A lone arginine stands among the leucines and isoleucines of a helix in this target, a condensation domain-containing protein from Streptomyces. Beside the helix runs a strand with backbone available for hydrogen bonding, and together they formed the site for a 68-residue minibinder. All structures and binding effects described here were predicted rather than measured.

Target: MFGGLGALPRPGDFGEPDVRYLPLPLGDAVRIRENMAGERKWRFGARPVIRALTYGVRPPDTDGLLTMHVSWTEPVVDEPLEQIVDRIAATLSL

Starting binder: QEVVVFVGFSGHLSRRQRRRLVRIVRDAFRPDVPDVEIEVAAAVEPEPRPEDGRVVVYIPIPLYPFSN

Modelled complex:
């Protein structure tokens, strides 16, 4: 398990995750939009900001959890990338 | 600028199911990133089942797709 769903926030300036629950065609889902600190390259360097969008979906015919986790670093692509990911979530099937 | 897309399922995925998930991801990116490359890899989780399929998609996004 990645722990991405409900991962603890790291110290810093990132604010709270945006958590939404919604139905998708594949099943009941959670959508988590968050920013987090990436791994530091050296001990006194700034941590890079990792931008992330996670869907967790529970298809009703299975015991499983489908997880889609998308991460990126450039804020300029936030909106178009989130639209693409939301479209993927709406069309997920097994 | 690279975008990492991971898709995983905690249960079993047949080969057909894995192919369908890859197709869905590829089709969603194709209008904006026509040269998208998708790599399918198994992701290791603390409780993997035999034959568990996790689709990991690494999609390099060129600098230009979102400026249009």
């Amino acid at each position: 398990m990645f722990g991405g769903l409900g991962a603890l926030p790291r110290p810093g300036d990132f604010g709270e995750p945006d958590v939404r629950y919604l139905p998708l065609p594949l099943g009941d889902a959670v959508r988590i939009r968050e920013n987090m600190a990436g791994e530091r390259k050296w001990r006194f360097g700034a941590r890079p900001v990792i931008r992330a969008l996670t869907y967790g979906v529970r298809p009703p015919d299975t015991d499983g959890l489908l997880t889609m986790h998308v991460s990126w670093t450039e804020p300029v692509v936030d909106e178009p990338l989130e639209q693409i990911v939301d479209r993927i979530a709406a069309t997920l099937s097994l | 600028q690279e975008v990492v897309v991971f898709v995983g399922f905690s249960g079993h995925l047949s080969r057909r199911q894995r192919r369908r998930l890859v197709r869905i991801v590829r089709d969603a990116f194709r209008p904006d990133v026509p040269d998208v490359e998708i790599e399918v890899a198994a992701a290791v989780e603390p409780e993997p089942r035999p034959e568990d399929g996790r689709v990991v998609v690494y999609i390099p996004i060129p600098l230009y797709p979102f400026s249009n």

The binder's first strand paired with the target from Leu65 to Ser71, while its helix lay against target Leu81, Ile84 and Ile88, near that arginine, Arg87. Each mutant was made from the template, the best design so far. Changed residues are always the binder's, and the partners they touch are the target's.

The first mutant changed Phe6 to Lys, Gly8 to Ala and Phe66 to Ile. The two strand residues had made backbone hydrogen bonds with target His69 and Thr67, while Phe66, in a loop, had no steady partner. Computationally, the mutant bound comparably to the template. The strand slid, pairing Lys6 with Ser71 and Ala8 with His69, which suggests that the target accepts more than one alignment.

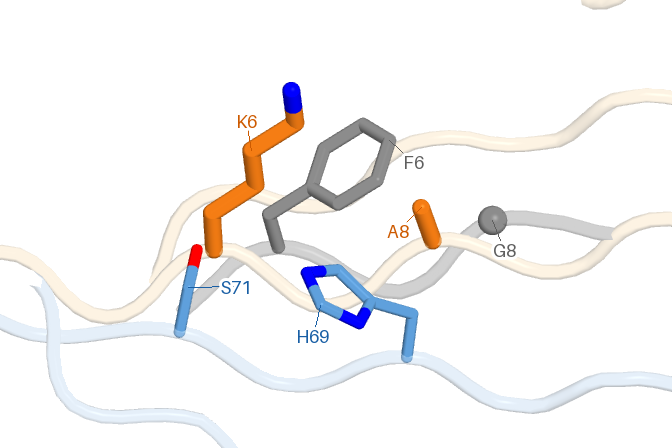
Phe6 to Lys and Gly8 to Ala near target His69 and Ser71, with the old binder overlaid on the new pose, old side chains gray, new ones orange and target residues blue. Here and below, any dashes link polar atoms that lie close in one sampled model; the text follows the consensus of the predictions, so the two can differ.

Next came Phe9 to His, Leu13 to Glu and Ala28 to Ile. Strand residue Phe9 had nestled among target residues including Pro59, Leu66 and Leu94, loop residue Leu13 had grazed Leu94, and helical Ala28 had met Arg87 and Ile88. With these changes, the binder became far weaker in the prediction. It took a different pose in which Ile28 still touched Ile88 but His9 and Glu13 had no stable partners, perhaps being too polar for this greasy patch.

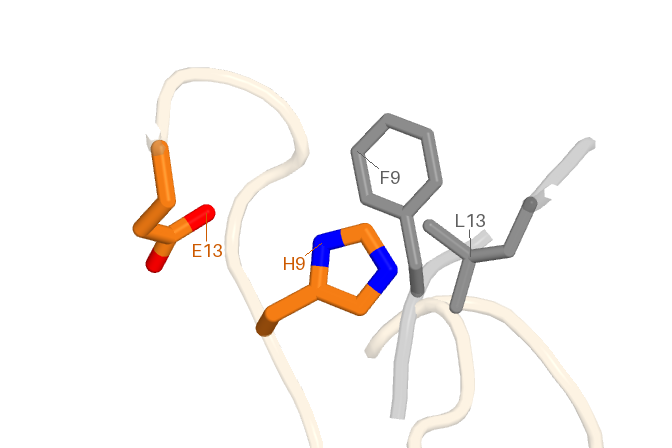
Phe9 to His and Leu13 to Glu, with the old binder overlaid on the new pose.

Pro60 to Gln altered a second-strand position with no lasting target contact. Against the template, it was predicted to leave binding about the same. The glutamine found no partner either.

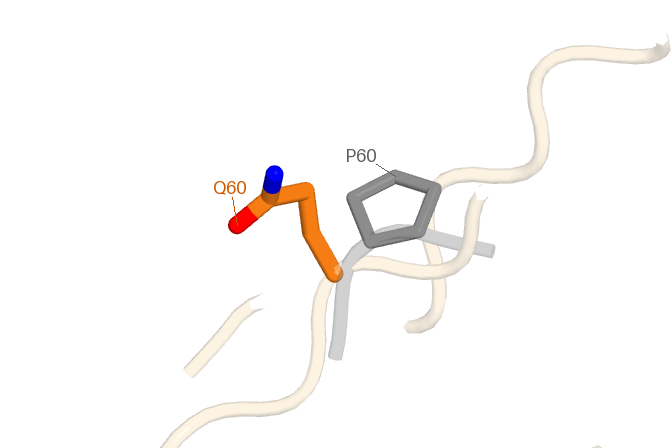
Pro60 to Gln, with no target residue close enough to draw.

Val4 to Ser replaced a strand residue whose backbone bonded to target Ser71. The change made little difference to modelled binding. That bond survived, presumably because it did not need the valine side chain.

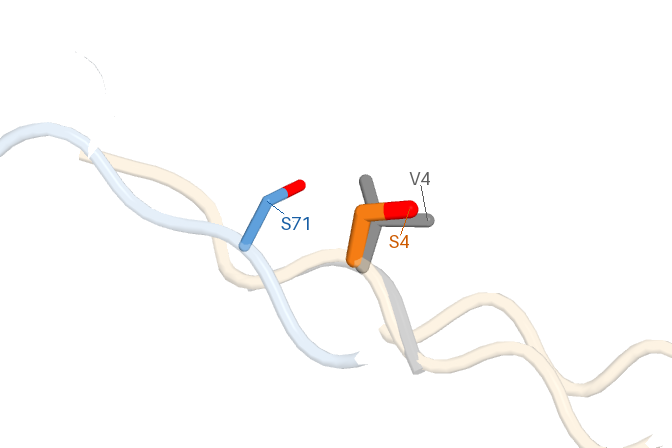
Val4 to Ser beside target Ser71.

Leu13 to Pro, Gln17 to Met and Ala28 to Lys altered two neighbors of target Leu94 and the alanine against Ile88. Afterward, the binder was predicted to bind far more weakly. Met17 still touched Leu94 and Lys28 hydrogen-bonded to Thr91, but binder Val7 lost target Met68. A new polar bond may have been poor compensation for disturbed packing.

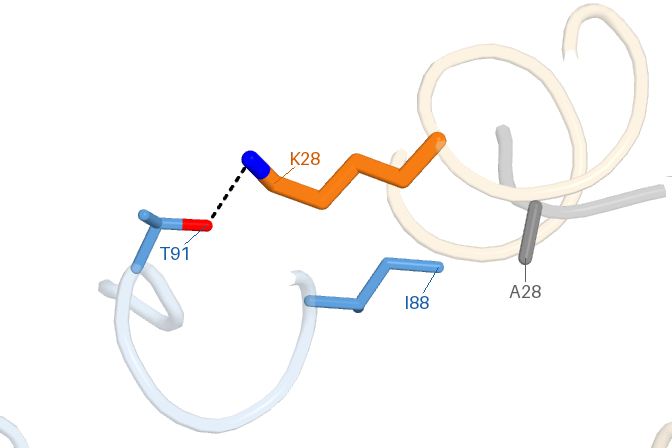
Ala28 to Lys near target Ile88 and Thr91, with the old binder overlaid.

Gln1 to Asp, Val4 to Leu and Gln17 to Ile replaced residues touching target Glu74, Ser71 and Leu94, respectively. Computed binding compared very unfavorably with the template's. No reliable pose emerged, so contacts cannot explain the loss.

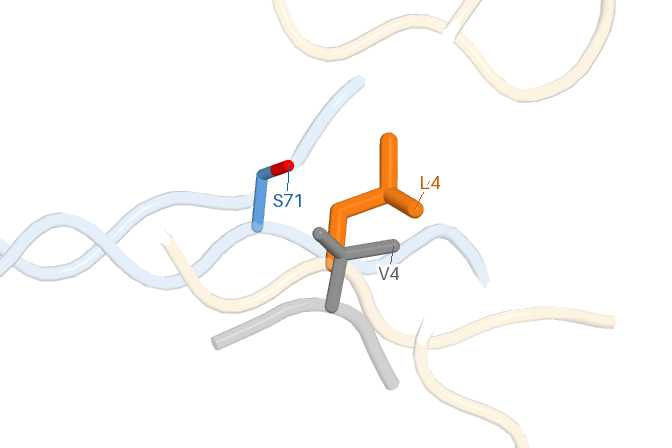
Val4 to Leu with target Ser71.

Phe9 to Tyr, Ala28 to Leu and Pro46 to Glu involved the ring beside target Leu66, the alanine against Ile88 and a loop residue without a partner. Together they made a much weaker predicted binder. Tyr9 hydrogen-bonded to Thr62 and Leu28 touched Ile88, but binder Ile24 lost its own hold on Ile88, possibly crowded by the leucine.

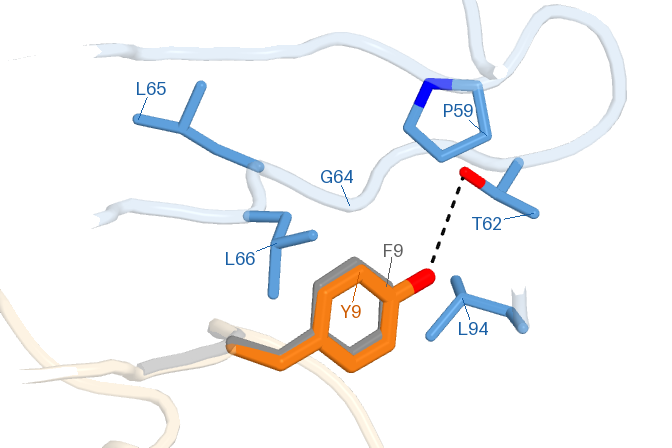
Phe9 to Tyr among target Pro59, Thr62, Gly64, Leu65, Leu66 and Leu94.

Ser10 to Val changed a strand residue that bonded to the backbone of target Leu65 through both its backbone and its hydroxyl. This was predicted to leave a far poorer binder. Losing the hydroxyl may have mattered, though the pose was too uncertain to tell.

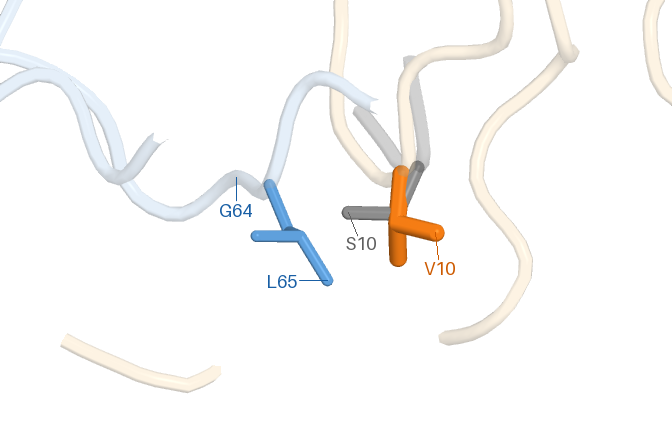
Ser10 to Val with target Gly64 and Leu65.

Another mutant combined Gly8 to Ala, Pro31 to Glu in the helix and Glu45 to Arg in a loop. Only Gly8 had held a steady contact, with target Thr67. Adding these changes tightened predicted binding, and the mutant became the template. Ala8 kept the backbone bond, while Glu31 formed a salt bridge with target Arg87. That charge pair is a plausible cause, as is removing proline from a helix, but none of the changes was tested alone.

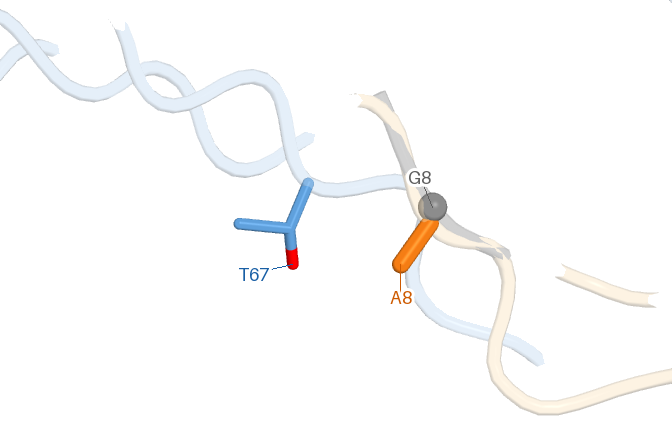
Gly8 to Ala beside target Thr67.

Arg20 to Pro replaced a helix residue resting on target Ser93. Following this change, the modelled binder held on more weakly. Pro20 made no stable contact and the pose shifted, probably because proline lacks arginine's reach and interrupts helical hydrogen bonding.

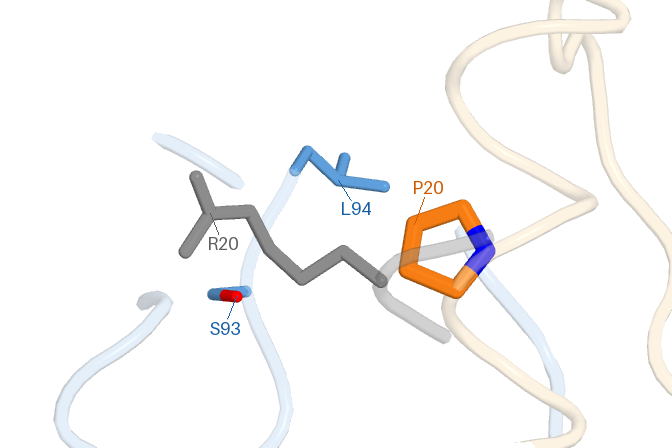
Arg20 to Pro near target Ser93 and Leu94.

Phe29 to Gln changed the helix residue lying across target Leu81, Ile84 and Ile88. Computationally, this mutant bound less well than the template. Gln29 held none of those contacts, suggesting that a polar amide is a poor substitute for a ring on this hydrophobic surface.

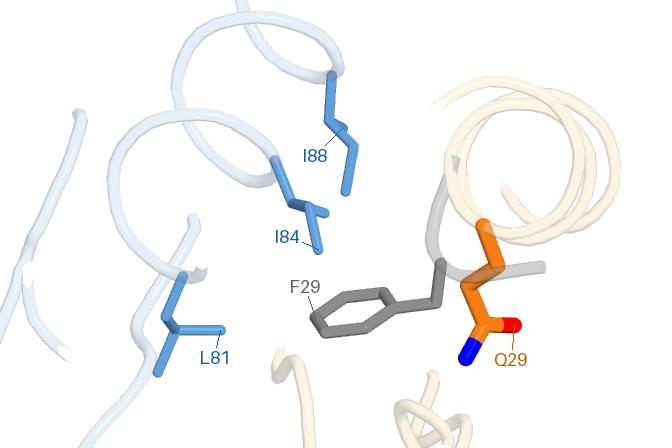
Phe29 to Gln with target Leu81, Ile84 and Ile88.

Phe6 to Arg replaced a strand residue that leaned on target His69 and bonded to its backbone. Once it was introduced, the binder became tighter in the prediction, and this mutant took over as the template. The strand slid, pairing binder Arg6, Ala8 and Ser10 with target Ser71, His69 and Thr67. Binder Val5 gained target Leu81, and binder Val7 gained target Val70. Better packing may have helped, but the Lys6 mutant had slid similarly without benefit, so the slide is not a full explanation.

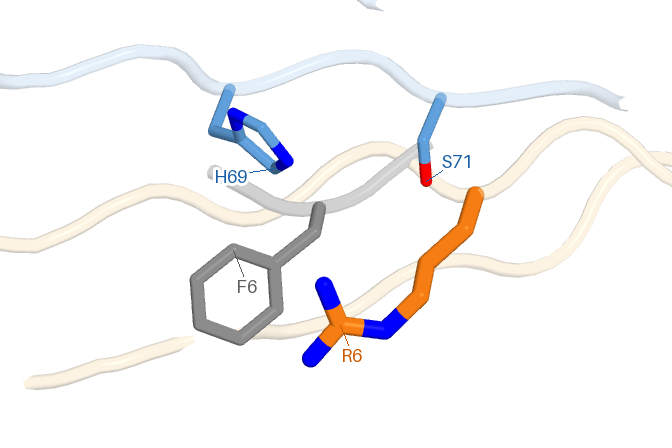
Phe6 to Arg near target His69 and Ser71, with the old binder overlaid.

Val7 to Leu, Ala8 to Thr and Phe29 to Met came next. Val7 had touched target Met68 and Val70, Ala8 had paired with His69, and Phe29 had covered the hydrophobic helix patch. Against the new template, the result was a far poorer predicted binder. The strand slipped back to its original alignment, with Leu7 losing Val70, and Met29 lost Ile84. Either loss could have contributed.

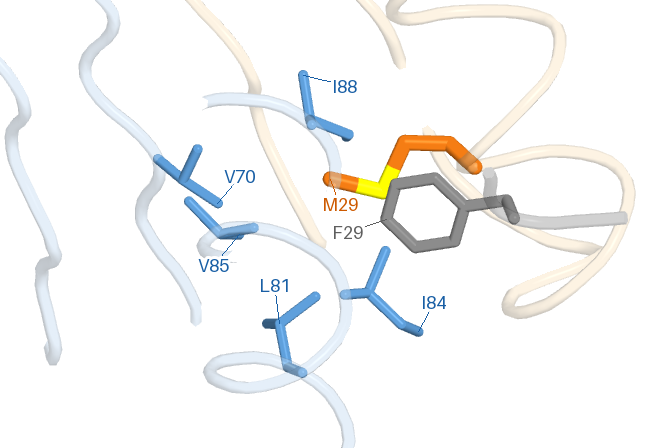
Phe29 to Met among target Val70, Leu81, Ile84, Val85 and Ile88.

Val7 to Leu was then tried alone, again replacing the contact with target Met68 and Val70. It made computed binding much weaker. Leu7 kept only Met68 and the strand slipped back, so this change sufficed for a large loss. Valine's compact, beta-branched shape probably fitted the space better.

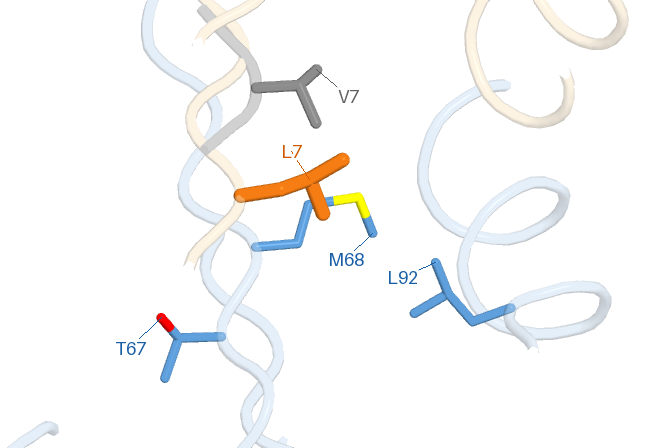
Val7 to Leu near target Thr67, Met68 and Leu92, with the old binder overlaid.

Ala8 to Thr, Ala28 to Leu and Phe29 to Met altered the partner of target His69 and two residues against Ile88. The resulting binder was expected to bind far more weakly. Thr8 paired with Thr67 in the old alignment, Leu28 reached Thr91, and Met29 lost Leu81. Added bulk and the missing ring may both have hurt the fit.

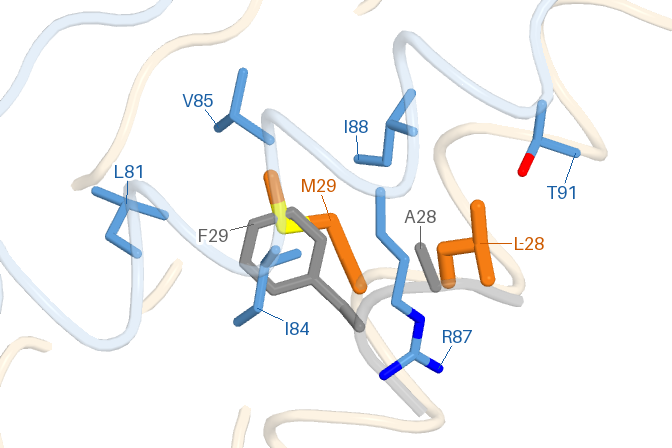
Phe29 to Met and Ala28 to Leu against target Leu81, Ile84, Arg87, Ile88 and Thr91.

Val36 to Leu, Val44 to Ile and Leu63 to Phe all lay in binder loops, and only Leu63 had a steady partner, target Glu74. In the calculation, this mutant bound much less favorably than the template. Phe63 lost that contact and the strand reverted, hinting that the loops helped support the pose.

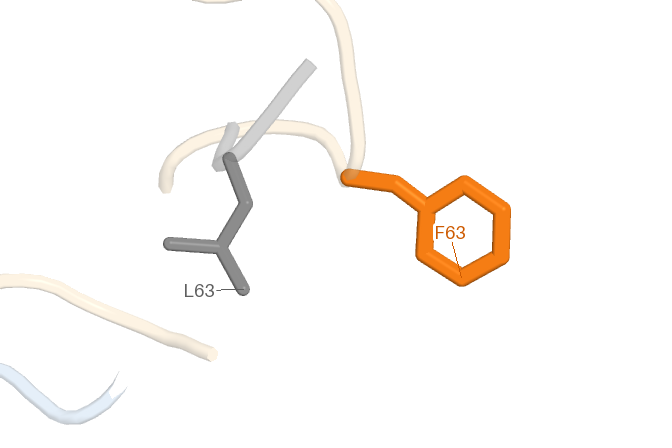
Leu63 to Phe, with the old binder overlaid on the new pose.

Phe9 to Tyr, Ile24 to Ser and Phe66 to Thr spanned the interface. In this template, Phe9 touched target Met68 and Leu92, helical Ile24 touched Thr91 and Leu92, and Phe66 rested on Val77 and Pro80. With the changes in place, the binder became far weaker in the model. The pose shifted and Tyr9 bonded to Thr62, while Ser24 only brushed the target and Thr66 let go. The small polar replacements likely gave up too much hydrophobic packing.

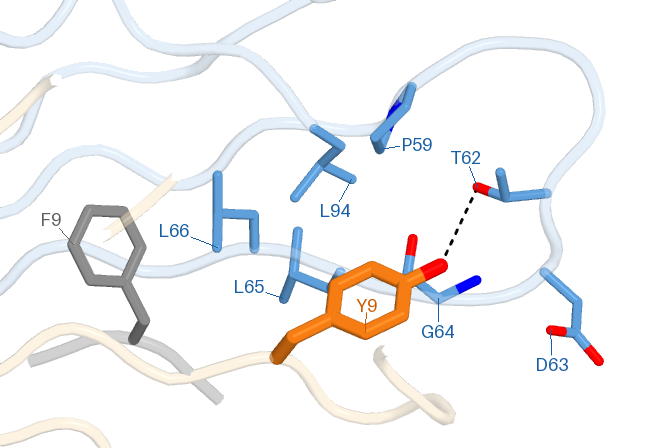
Phe9 to Tyr near target Pro59, Thr62, Gly64, Leu65 and Leu66, with the old binder overlaid.

Arg6 to Ala, Gly11 to Leu and Phe66 to Tyr changed the partner of target Ser71, a strand glycine grazing Leu65, and the ring on Val77 and Pro80. They were predicted to leave a much poorer binder than the template. Ala6 and Tyr66 kept their contacts and Leu11 reached target Gly64 and Leu66, while binder Leu13 lost target Leu66. These modest differences do not readily explain so large a drop.

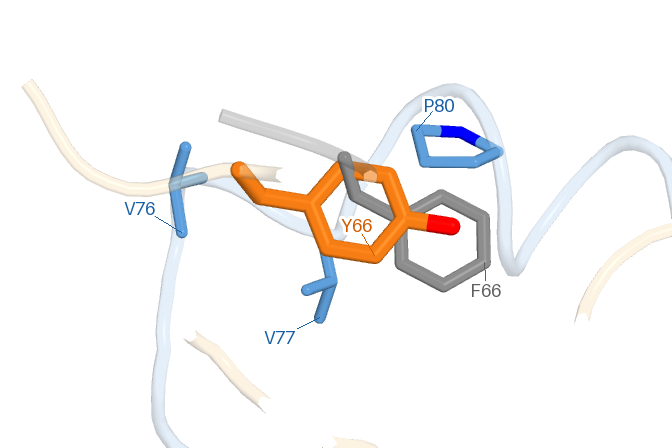
Phe66 to Tyr beside target Val76, Val77 and Pro80.

The best design overall carried Phe6 to Arg, Gly8 to Ala, Pro31 to Glu and Glu45 to Arg. It was predicted to bind far better than the starting binder, with a confidently modelled interface.

Final binder: QEVVVRVAFSGHLSRRQRRRLVRIVRDAFREDVPDVEIEVAAAVRPEPRPEDGRVVVYIPIPLYPFSN

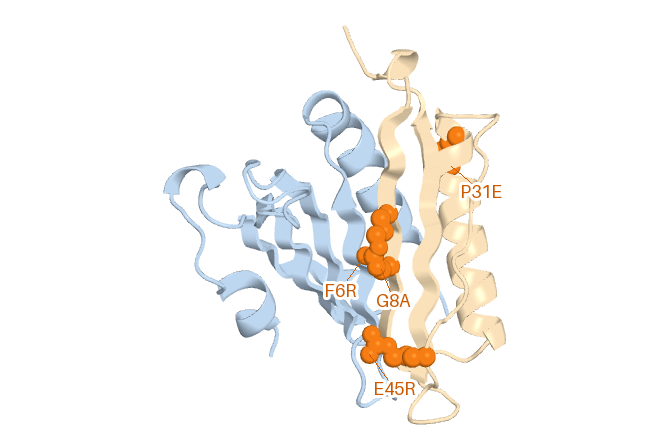
The final complex, with the target pale blue, the binder pale orange and side chains that differ from the start as orange spheres.

For this target, the predictions favored a binder strand pairing through positions 6, 8 and 10 with target Ser71, His69 and Thr67. Arginine did best at position 6, alongside a small Ala8 and a hydroxyl-bearing Ser10. Between them, the strand needed hydrophobic side chains: Val5 against target Leu81, a compact Val7 against Met68 and Val70, and Phe9 against Met68 and Leu92.

On the binder helix, they favored hydrophobic Ile24, small Ala28 and aromatic Phe29 along the target surface from Leu81 to Leu92, with acidic Glu31 and Asp32 beside target Arg87 and a long Arg20 reaching target Leu94. Binder loop residues Leu63 and Phe66 completed the packing. The clearest things to avoid were leucine at binder position 7, valine at 10, proline at 20 and glutamine at 29. Every mutant that enlarged Ala28 or replaced Phe9 was also predicted to bind far worse, though always in the company of other changes.